Researcher: The target is a zinc finger protein from Bacillota, or possibly one domain of it: MESKKFICIGCPKGCSLEVQHHEKKIHEISGYNCKIGLKYAETEFTEPKRTITTTVKLKSGLLPFVPVKTRDPVNKEKMFEVMNVIRKLEIESPVKVGDIVVSNIAGTGVDLVCTRNIKRVS

The starting design is a 72-residue minibinder: SDDDEYENLFDFLEKFMINYPNMKEEYKKDPKGARKIFKKAMKSDEKGKKAAKLYDDEELEFLFDNFIEILQ

Backbone model:
Amino acid sequence: MESKKFICIGCPKGCSLEVQHHEKKIHEISGYNCKIGLKYAETEFTEPKRTITTTVKLKSGLLPFVPVKTRDPVNKEKMFEVMNVIRKLEIESPVKVGDIVVSNIAGTGVDLVCTRNIKRVS
Amino acid sequence: SDDDEYENLFDFLEKFMINYPNMKEEYKKDPKGARKIFKKAMKSDEKGKKAAKLYDDEELEFLFDNFIEILQ
């Protein structure tokens, strides 16, 4: 039995919510003061989001690839769409941490950014 | 998500590339076997284990497929 905690953003009180679960099955939700908080906990637990991390092909860099991540978590079900976009990319070196590789990747509203500085090979 | 955990992924991938120089050929011959080797190597490595916590098995396989294609 595992516990996952959330802060409800669905109402101004900001209730501290707790979901008791086993794997993906919800056993109990507590800490809510209204139906909005209960629904928020159910949604956040059942619609998992992921920060997607992977690599992008890098032209003329000291390494042939650069690590990238989505700036914010995206719906887990979008992972394959995001990865398919990334798999076709090739970007130029040098790159810096925070450089935007793709804005609004796969229609998620989230940018894909570099997570390491990689210099150009002269 | 912790920035250190994402650096763990990159560090593992660099080691994997060095330690398995023939993996692209192994992937062409047996993609399922290559994915299994990747997952086992990742879960056995100190930094790889930390990075693997970010993903389930299917996601790890997709990450590997993308990585191996980049190494052309």

Where do they meet?

Modeller: The binder's first and fifth helices, with the loop before the fifth, cover target strands bearing Thr53, Thr55, Phe65 and Pro67, and a helical surface bearing Met79, Phe80 and Met83. The target's Arg50, Lys76, Arg87 and Arg116 add positive charge. All structures and binding changes here are computed, not measured.

Researcher: The first round is I70M. The binder's Ile70 rests against the target's Thr55, Val56 and Lys57. Does the mutation strengthen or weaken the complex?

Modeller: Neither, in the prediction, so Ile70 stays. Methionine meets the same residues, apparently exchanging one hydrophobic contact for an equivalent one.

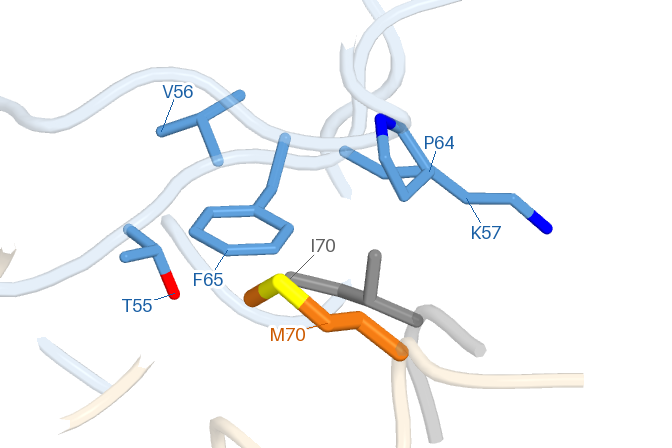
I70M near the target's Thr55, Val56, Lys57 and Phe65, with the old side chain gray, the new one orange and target residues blue. In every panel, a dashed line is a polar contact in that particular model; the description keeps to bonds found in a majority of the models.

Researcher: The binder's Leu54 only grazes the target's Arg50. How does L54K compare with the running best in affinity?

Modeller: It is predicted to match closely and is not kept. Lysine also just brushes Arg50, so this side chain probably contributes little.

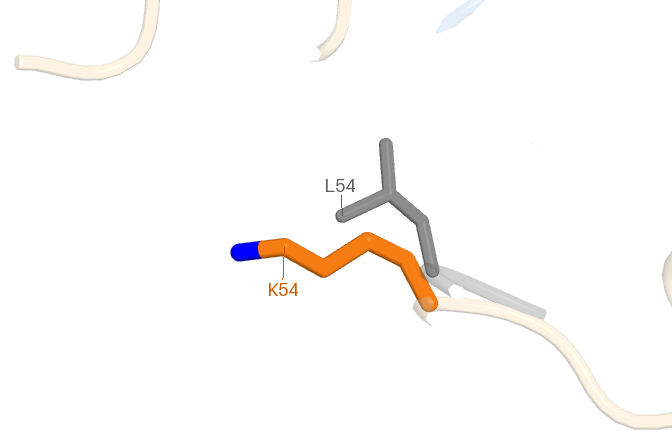
L54K, with the old binder laid onto the new pose and no target residue close enough to draw.

Researcher: The binder's Phe62 lies against the target's Phe80 and Met83. Is F62Y a neutral change?

Modeller: Yes, neutral as modelled, and Phe62 stays. Tyrosine keeps Phe80 but loses Met83, and its hydroxyl finds no hydrogen bond with the target.

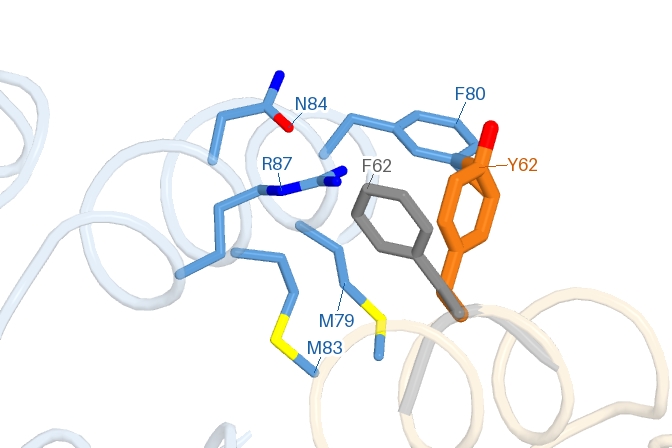
F62Y beside the target's Met79, Phe80 and Met83.

Researcher: Next is L9I, where the binder's leucine touches the target's Thr53. Determine whether binding rises.

Modeller: No, predicted binding stays flat, so Leu9 remains. Isoleucine hardly reaches Thr53, but the binder's Glu59 and Phe62 gain contacts, which may compensate.

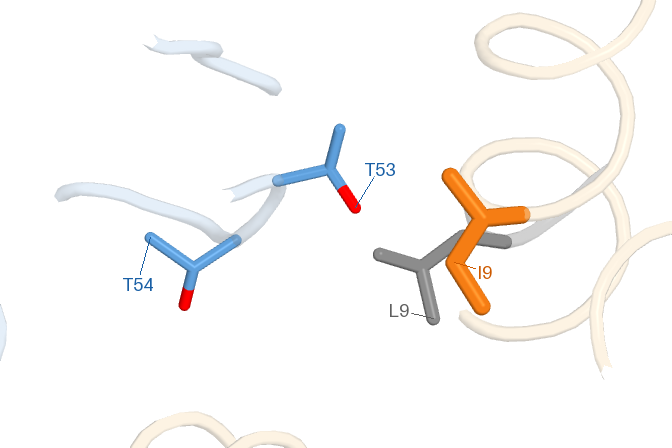
L9I next to the target's Thr53 and Thr54.

Researcher: The binder's Asn66 hydrogen-bonds to the target's Thr54 and the backbone of Thr55, and touches Met83 and Arg87. Should I expect N66H to boost binding?

Modeller: Yes, a boost is predicted, and this becomes the running best. Histidine keeps the backbone bond, trades Thr54 for the Thr55 side chain, and reaches Ile86 as well as Met83 and Arg87. Its ring probably suits a spot that offers both polar strand atoms and a hydrophobic helix surface.

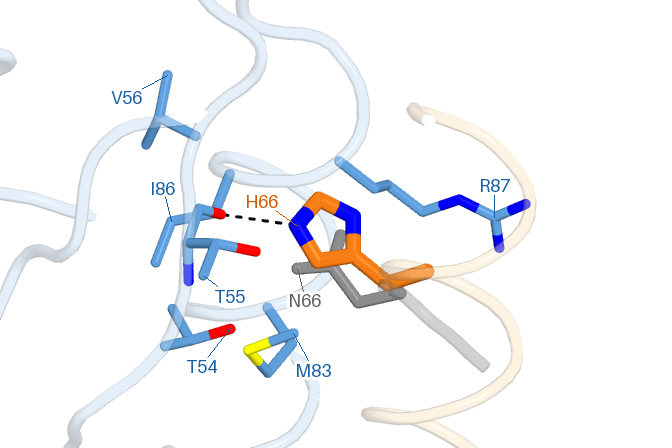
N66H among the target's Thr54, Thr55, Met83, Ile86 and Arg87.

Researcher: The binder's Glu7 forms a salt bridge with the target's Arg116, and its Glu58 touches Phe80. Is it improved by E7D with E58D?

Modeller: It appears not; predicted binding is about the same, and neither is kept. Asp7 retains the bridge and adds a hydrogen bond to the target's Thr115, while Asp58 scarcely reaches Phe80. Both preserve the charge, which may explain the tolerance.

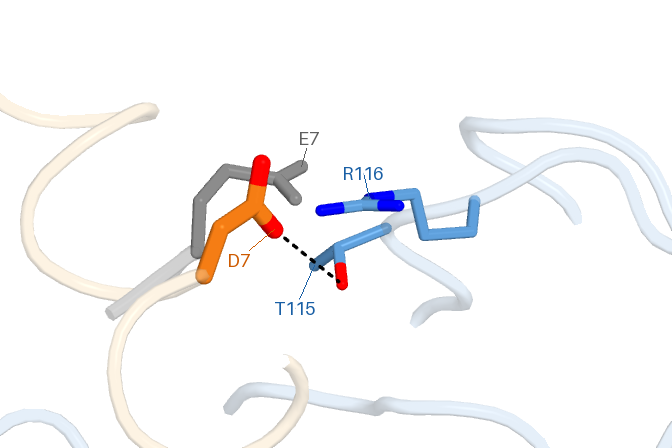
E7D beside the target's Thr115 and Arg116.

Researcher: The binder's Phe67 leans on the target's Phe65, and its Glu69 pairs with Arg87. Do F67S and E69H together strengthen or weaken the complex?

Modeller: They are predicted to weaken it and are dropped. The pose is too uncertain to read contacts from. Removing an aromatic ring or a negative charge could each cost something, but their effects cannot be separated.

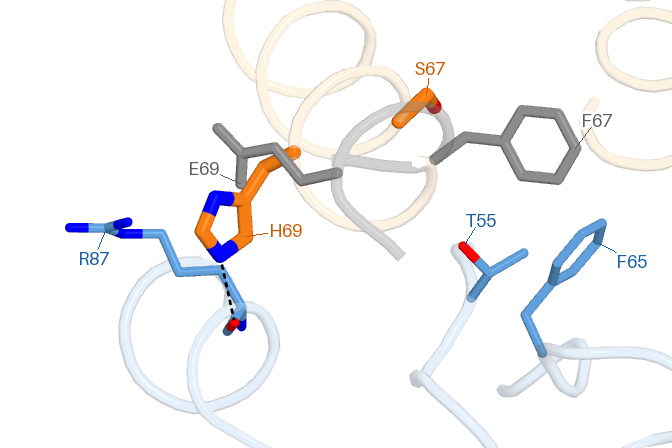
F67S and E69H with the target's Thr55, Phe65 and Arg87.

Researcher: The binder's Tyr55 touches the target's Arg50 and Met79 and hydrogen-bonds to Thr53, both backbone and side chain. Its Ile70 now meets Lys57 and Phe65. How does Y55F with I70V compare with the running best?

Modeller: Predicted affinity is much the same, so neither is carried forward. Phe55 sits against the target's Thr53 without hydrogen bonds, and the smaller Val70 retains only Lys57. The tyrosine hydroxyl seems dispensable, at least in this combination.

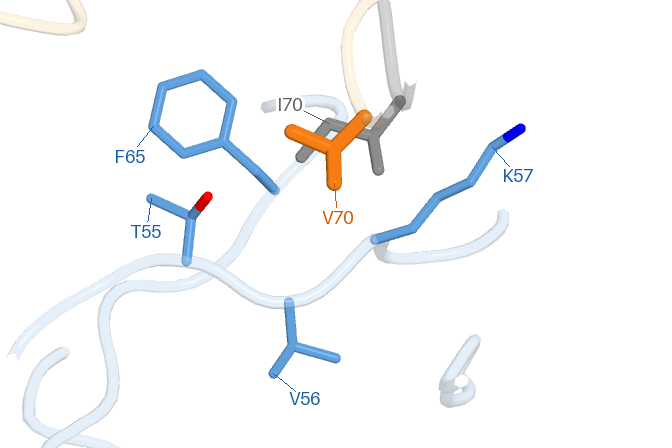
I70V near the target's Thr55, Val56, Lys57 and Phe65.

Researcher: Y55D replaces that same binder tyrosine, which touches the target's Arg50, Thr53 and Met79. Is it neutral?

Modeller: No, it is predicted to be detrimental, and Tyr55 stays. No reliable pose emerges. Since phenylalanine was tolerated, I infer that a short, charged side chain cannot stand in for the ring, even near an arginine.

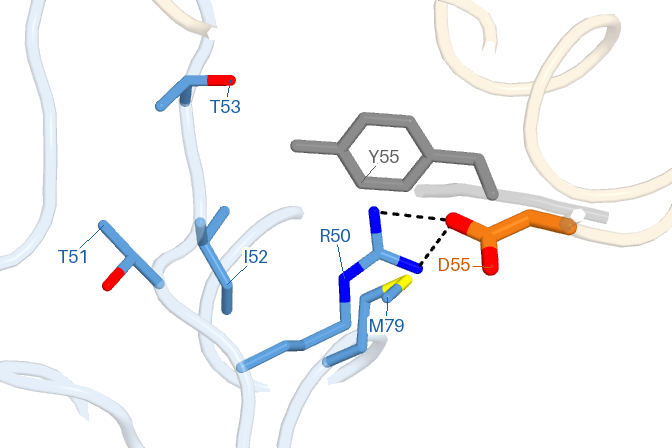
Y55D with the target's Arg50, Thr51, Thr53 and Met79.

Researcher: Now F62M, at the binder phenylalanine lying on the target's Phe80 and Met83. Determine whether binding rises.

Modeller: Yes, computed binding rises, and Met62 joins His66 in the running best. It keeps both contacts and adds the target's Met79. A flexible chain probably follows this hydrophobic surface better than the rigid ring of phenylalanine or tyrosine. Elsewhere, salt bridges form from the binder's Glu14 to Arg116 and from its Asp56 to Lys76.

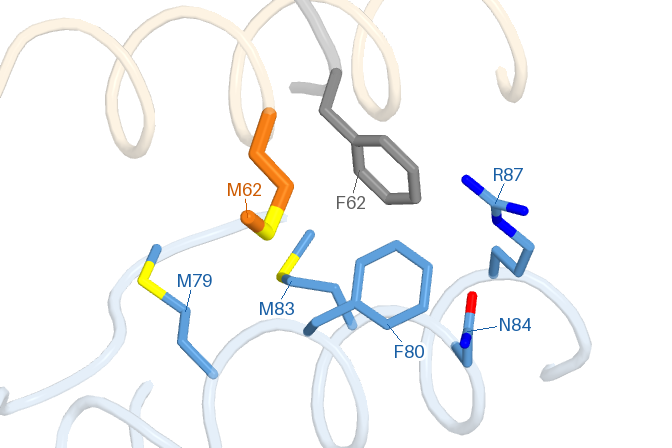
F62M against the target's Met79, Phe80 and Met83.

Researcher: The binder's Leu54 skims the target's Arg50, and its Phe67 contacts Phe65. Should I expect a boost from L54F with F67Y?

Modeller: No, expect a decline; both are discarded. Phe54 reaches the target's Ile9 and makes a backbone hydrogen bond to Arg50, but Tyr67 only brushes Thr55 and Phe65, and the binder's Asp11 loses its bridge to Arg116. Looser contact with Phe65 may be responsible, though neither mutation is isolated.

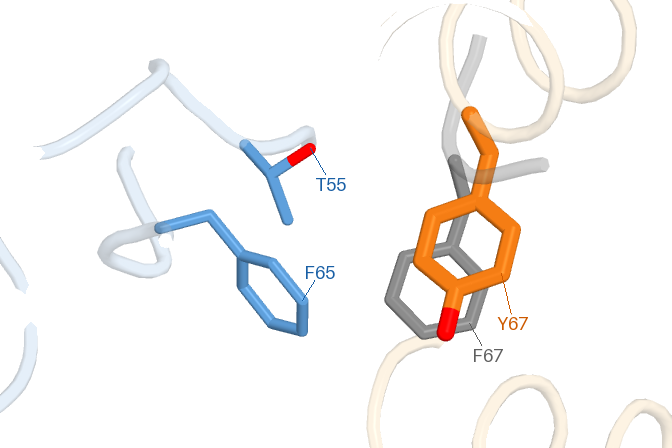
F67Y near the target's Thr55 and Phe65.

Researcher: The binder's Glu59 bridges to the target's Arg50 and Lys76 and touches Met79, while its Phe67 rests on Phe65. Is it improved by E59D with F67Y?

Modeller: It appears not; predicted binding worsens sharply, and the pair is dropped. Without a trustworthy pose, any reason is tentative. Aspartate may be too short to span those positive partners, but F67Y appears in both declining pairs and could share the blame.

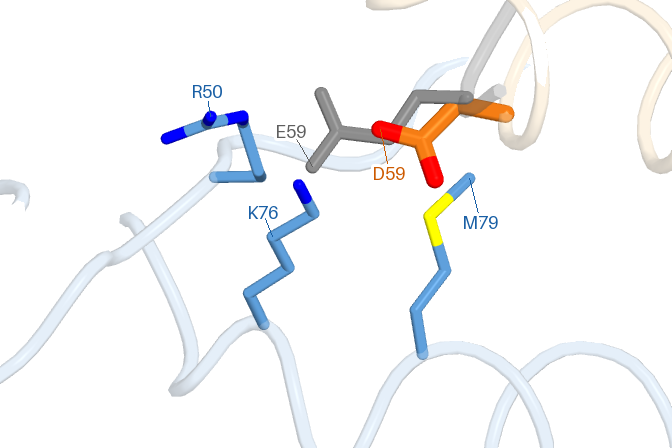
E59D with the target's Arg50, Lys76 and Met79.

Researcher: D11L and E59M come together. The binder's Asp11 pairs with the target's Arg116, and its Glu59 with Arg50 and Lys76. Do they strengthen or weaken the complex?

Modeller: They weaken it in the model, so both acids stay. Leu11 hardly meets Arg116, Met59 keeps only Met79, and the binder's Glu14 also loses its bridge. Negative charge probably matters opposite these basic residues, though I cannot say which position matters more.

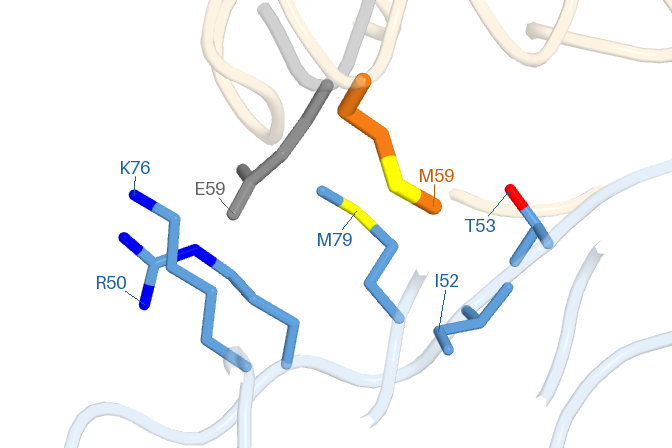
E59M near the target's Arg50, Lys76 and Met79.

Researcher: The binder's Glu14 pairs with the target's Arg116, and its Ile70 currently touches Thr55 and Phe65. How does E14M with I70M compare with the running best?

Modeller: It is predicted to outperform it, and both are carried forward. Met14 gives up the bridge to lie against the target's Phe65, while Met70 spans Thr55, Val56, Lys57 and Phe65. The binder's Glu69 loses its bridge to Arg87, so better hydrophobic coverage seems to outweigh lost charge pairs. I70M alone was neutral, which hints at Met14, but that was in an earlier design, so the credit stays with the pair.

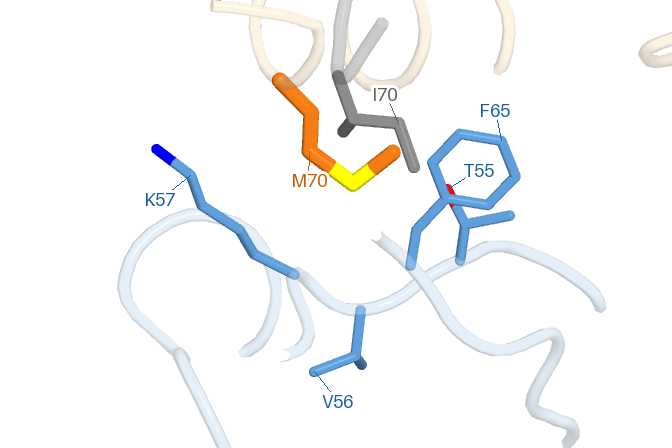
I70M alongside the target's Thr55, Val56, Lys57 and Phe65.

Researcher: The binder's Phe10 contacts the target's Thr55, Phe65, Pro67 and Arg116. Is F10Q neutral?

Modeller: No, it is predicted to be severely detrimental, and Phe10 stays. Glutamine retains only Pro67. The binder's Glu7 also loses its bridge to Arg116, and its Tyr55 loses the bonds to Thr53. The ring probably fills a hydrophobic hollow and steadies the surrounding interface, which a polar amide cannot do.

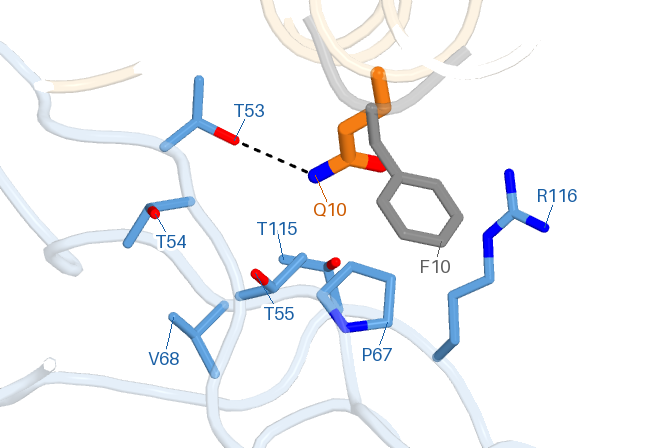
F10Q among the target's Thr53, Thr55, Pro67 and Arg116.

Researcher: The binder's Tyr55 touches the target's Arg50 and Met79 and now hydrogen-bonds to Thr51 as well as Thr53. Determine whether binding rises after Y55M.

Modeller: No, computed binding falls, and Tyr55 stays. Methionine makes no lasting target contact, and the binder's Leu63 slips off Met79 and Met83. With phenylalanine tolerated and both aspartate and methionine worse, this position seems to need an aromatic ring, not simply a hydrophobic group.

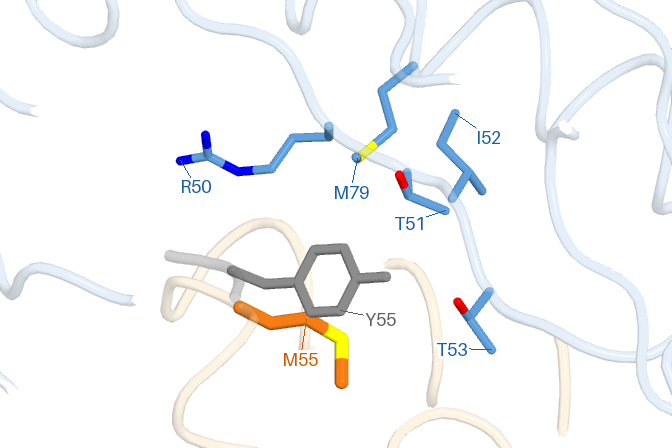
Y55M with the target's Arg50, Thr51, Thr53 and Met79.

Researcher: Which design is best overall?

Modeller: The one carrying E14M, F62M, N66H and I70M. It has a confidently modelled interface and is predicted to bind far better than the start: SDDDEYENLFDFLMKFMINYPNMKEEYKKDPKGARKIFKKAMKSDEKGKKAAKLYDDEELEMLFDHFIEMLQ

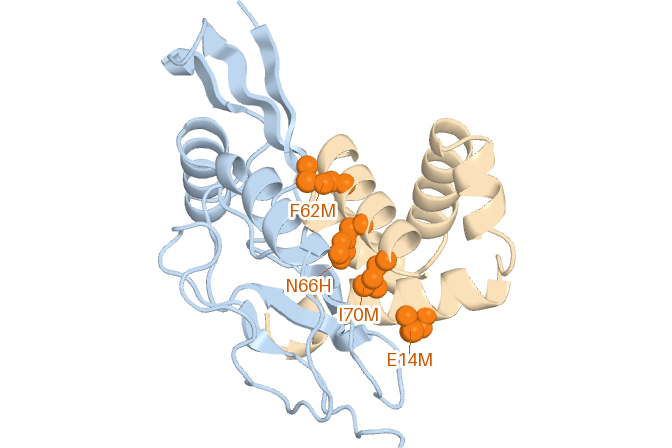
The whole final complex, with the target pale blue, the binder pale orange and side chains that differ from the start as orange spheres.

Researcher: What does this target want from a binder?

Modeller: The predictions favor aromatic anchors at binder positions 10 and 55: phenylalanine against the target's Phe65 and Pro67, and tyrosine or perhaps phenylalanine beside Thr53. They favor methionine at 62 across the target's Met79, Phe80 and Met83, and histidine at 66 between Thr55 and Ile86. Methionines at 14 and 70, as a pair, join the binder's Phe67 around the target's Phe65. Glutamate at 59 facing Arg50 and Lys76, and aspartate at 11 facing Arg116, look worth keeping, though that evidence comes from paired mutations.

The predictions argue against a polar replacement for the binder's Phe10, losing the ring at 55, or removing the charges at 11 and 59 together. More tentatively, avoid serine or tyrosine at 67 and a shorter acid at 59. Conservative changes at 7, 9 and 58, and lysine at 54, are predicted to make little difference.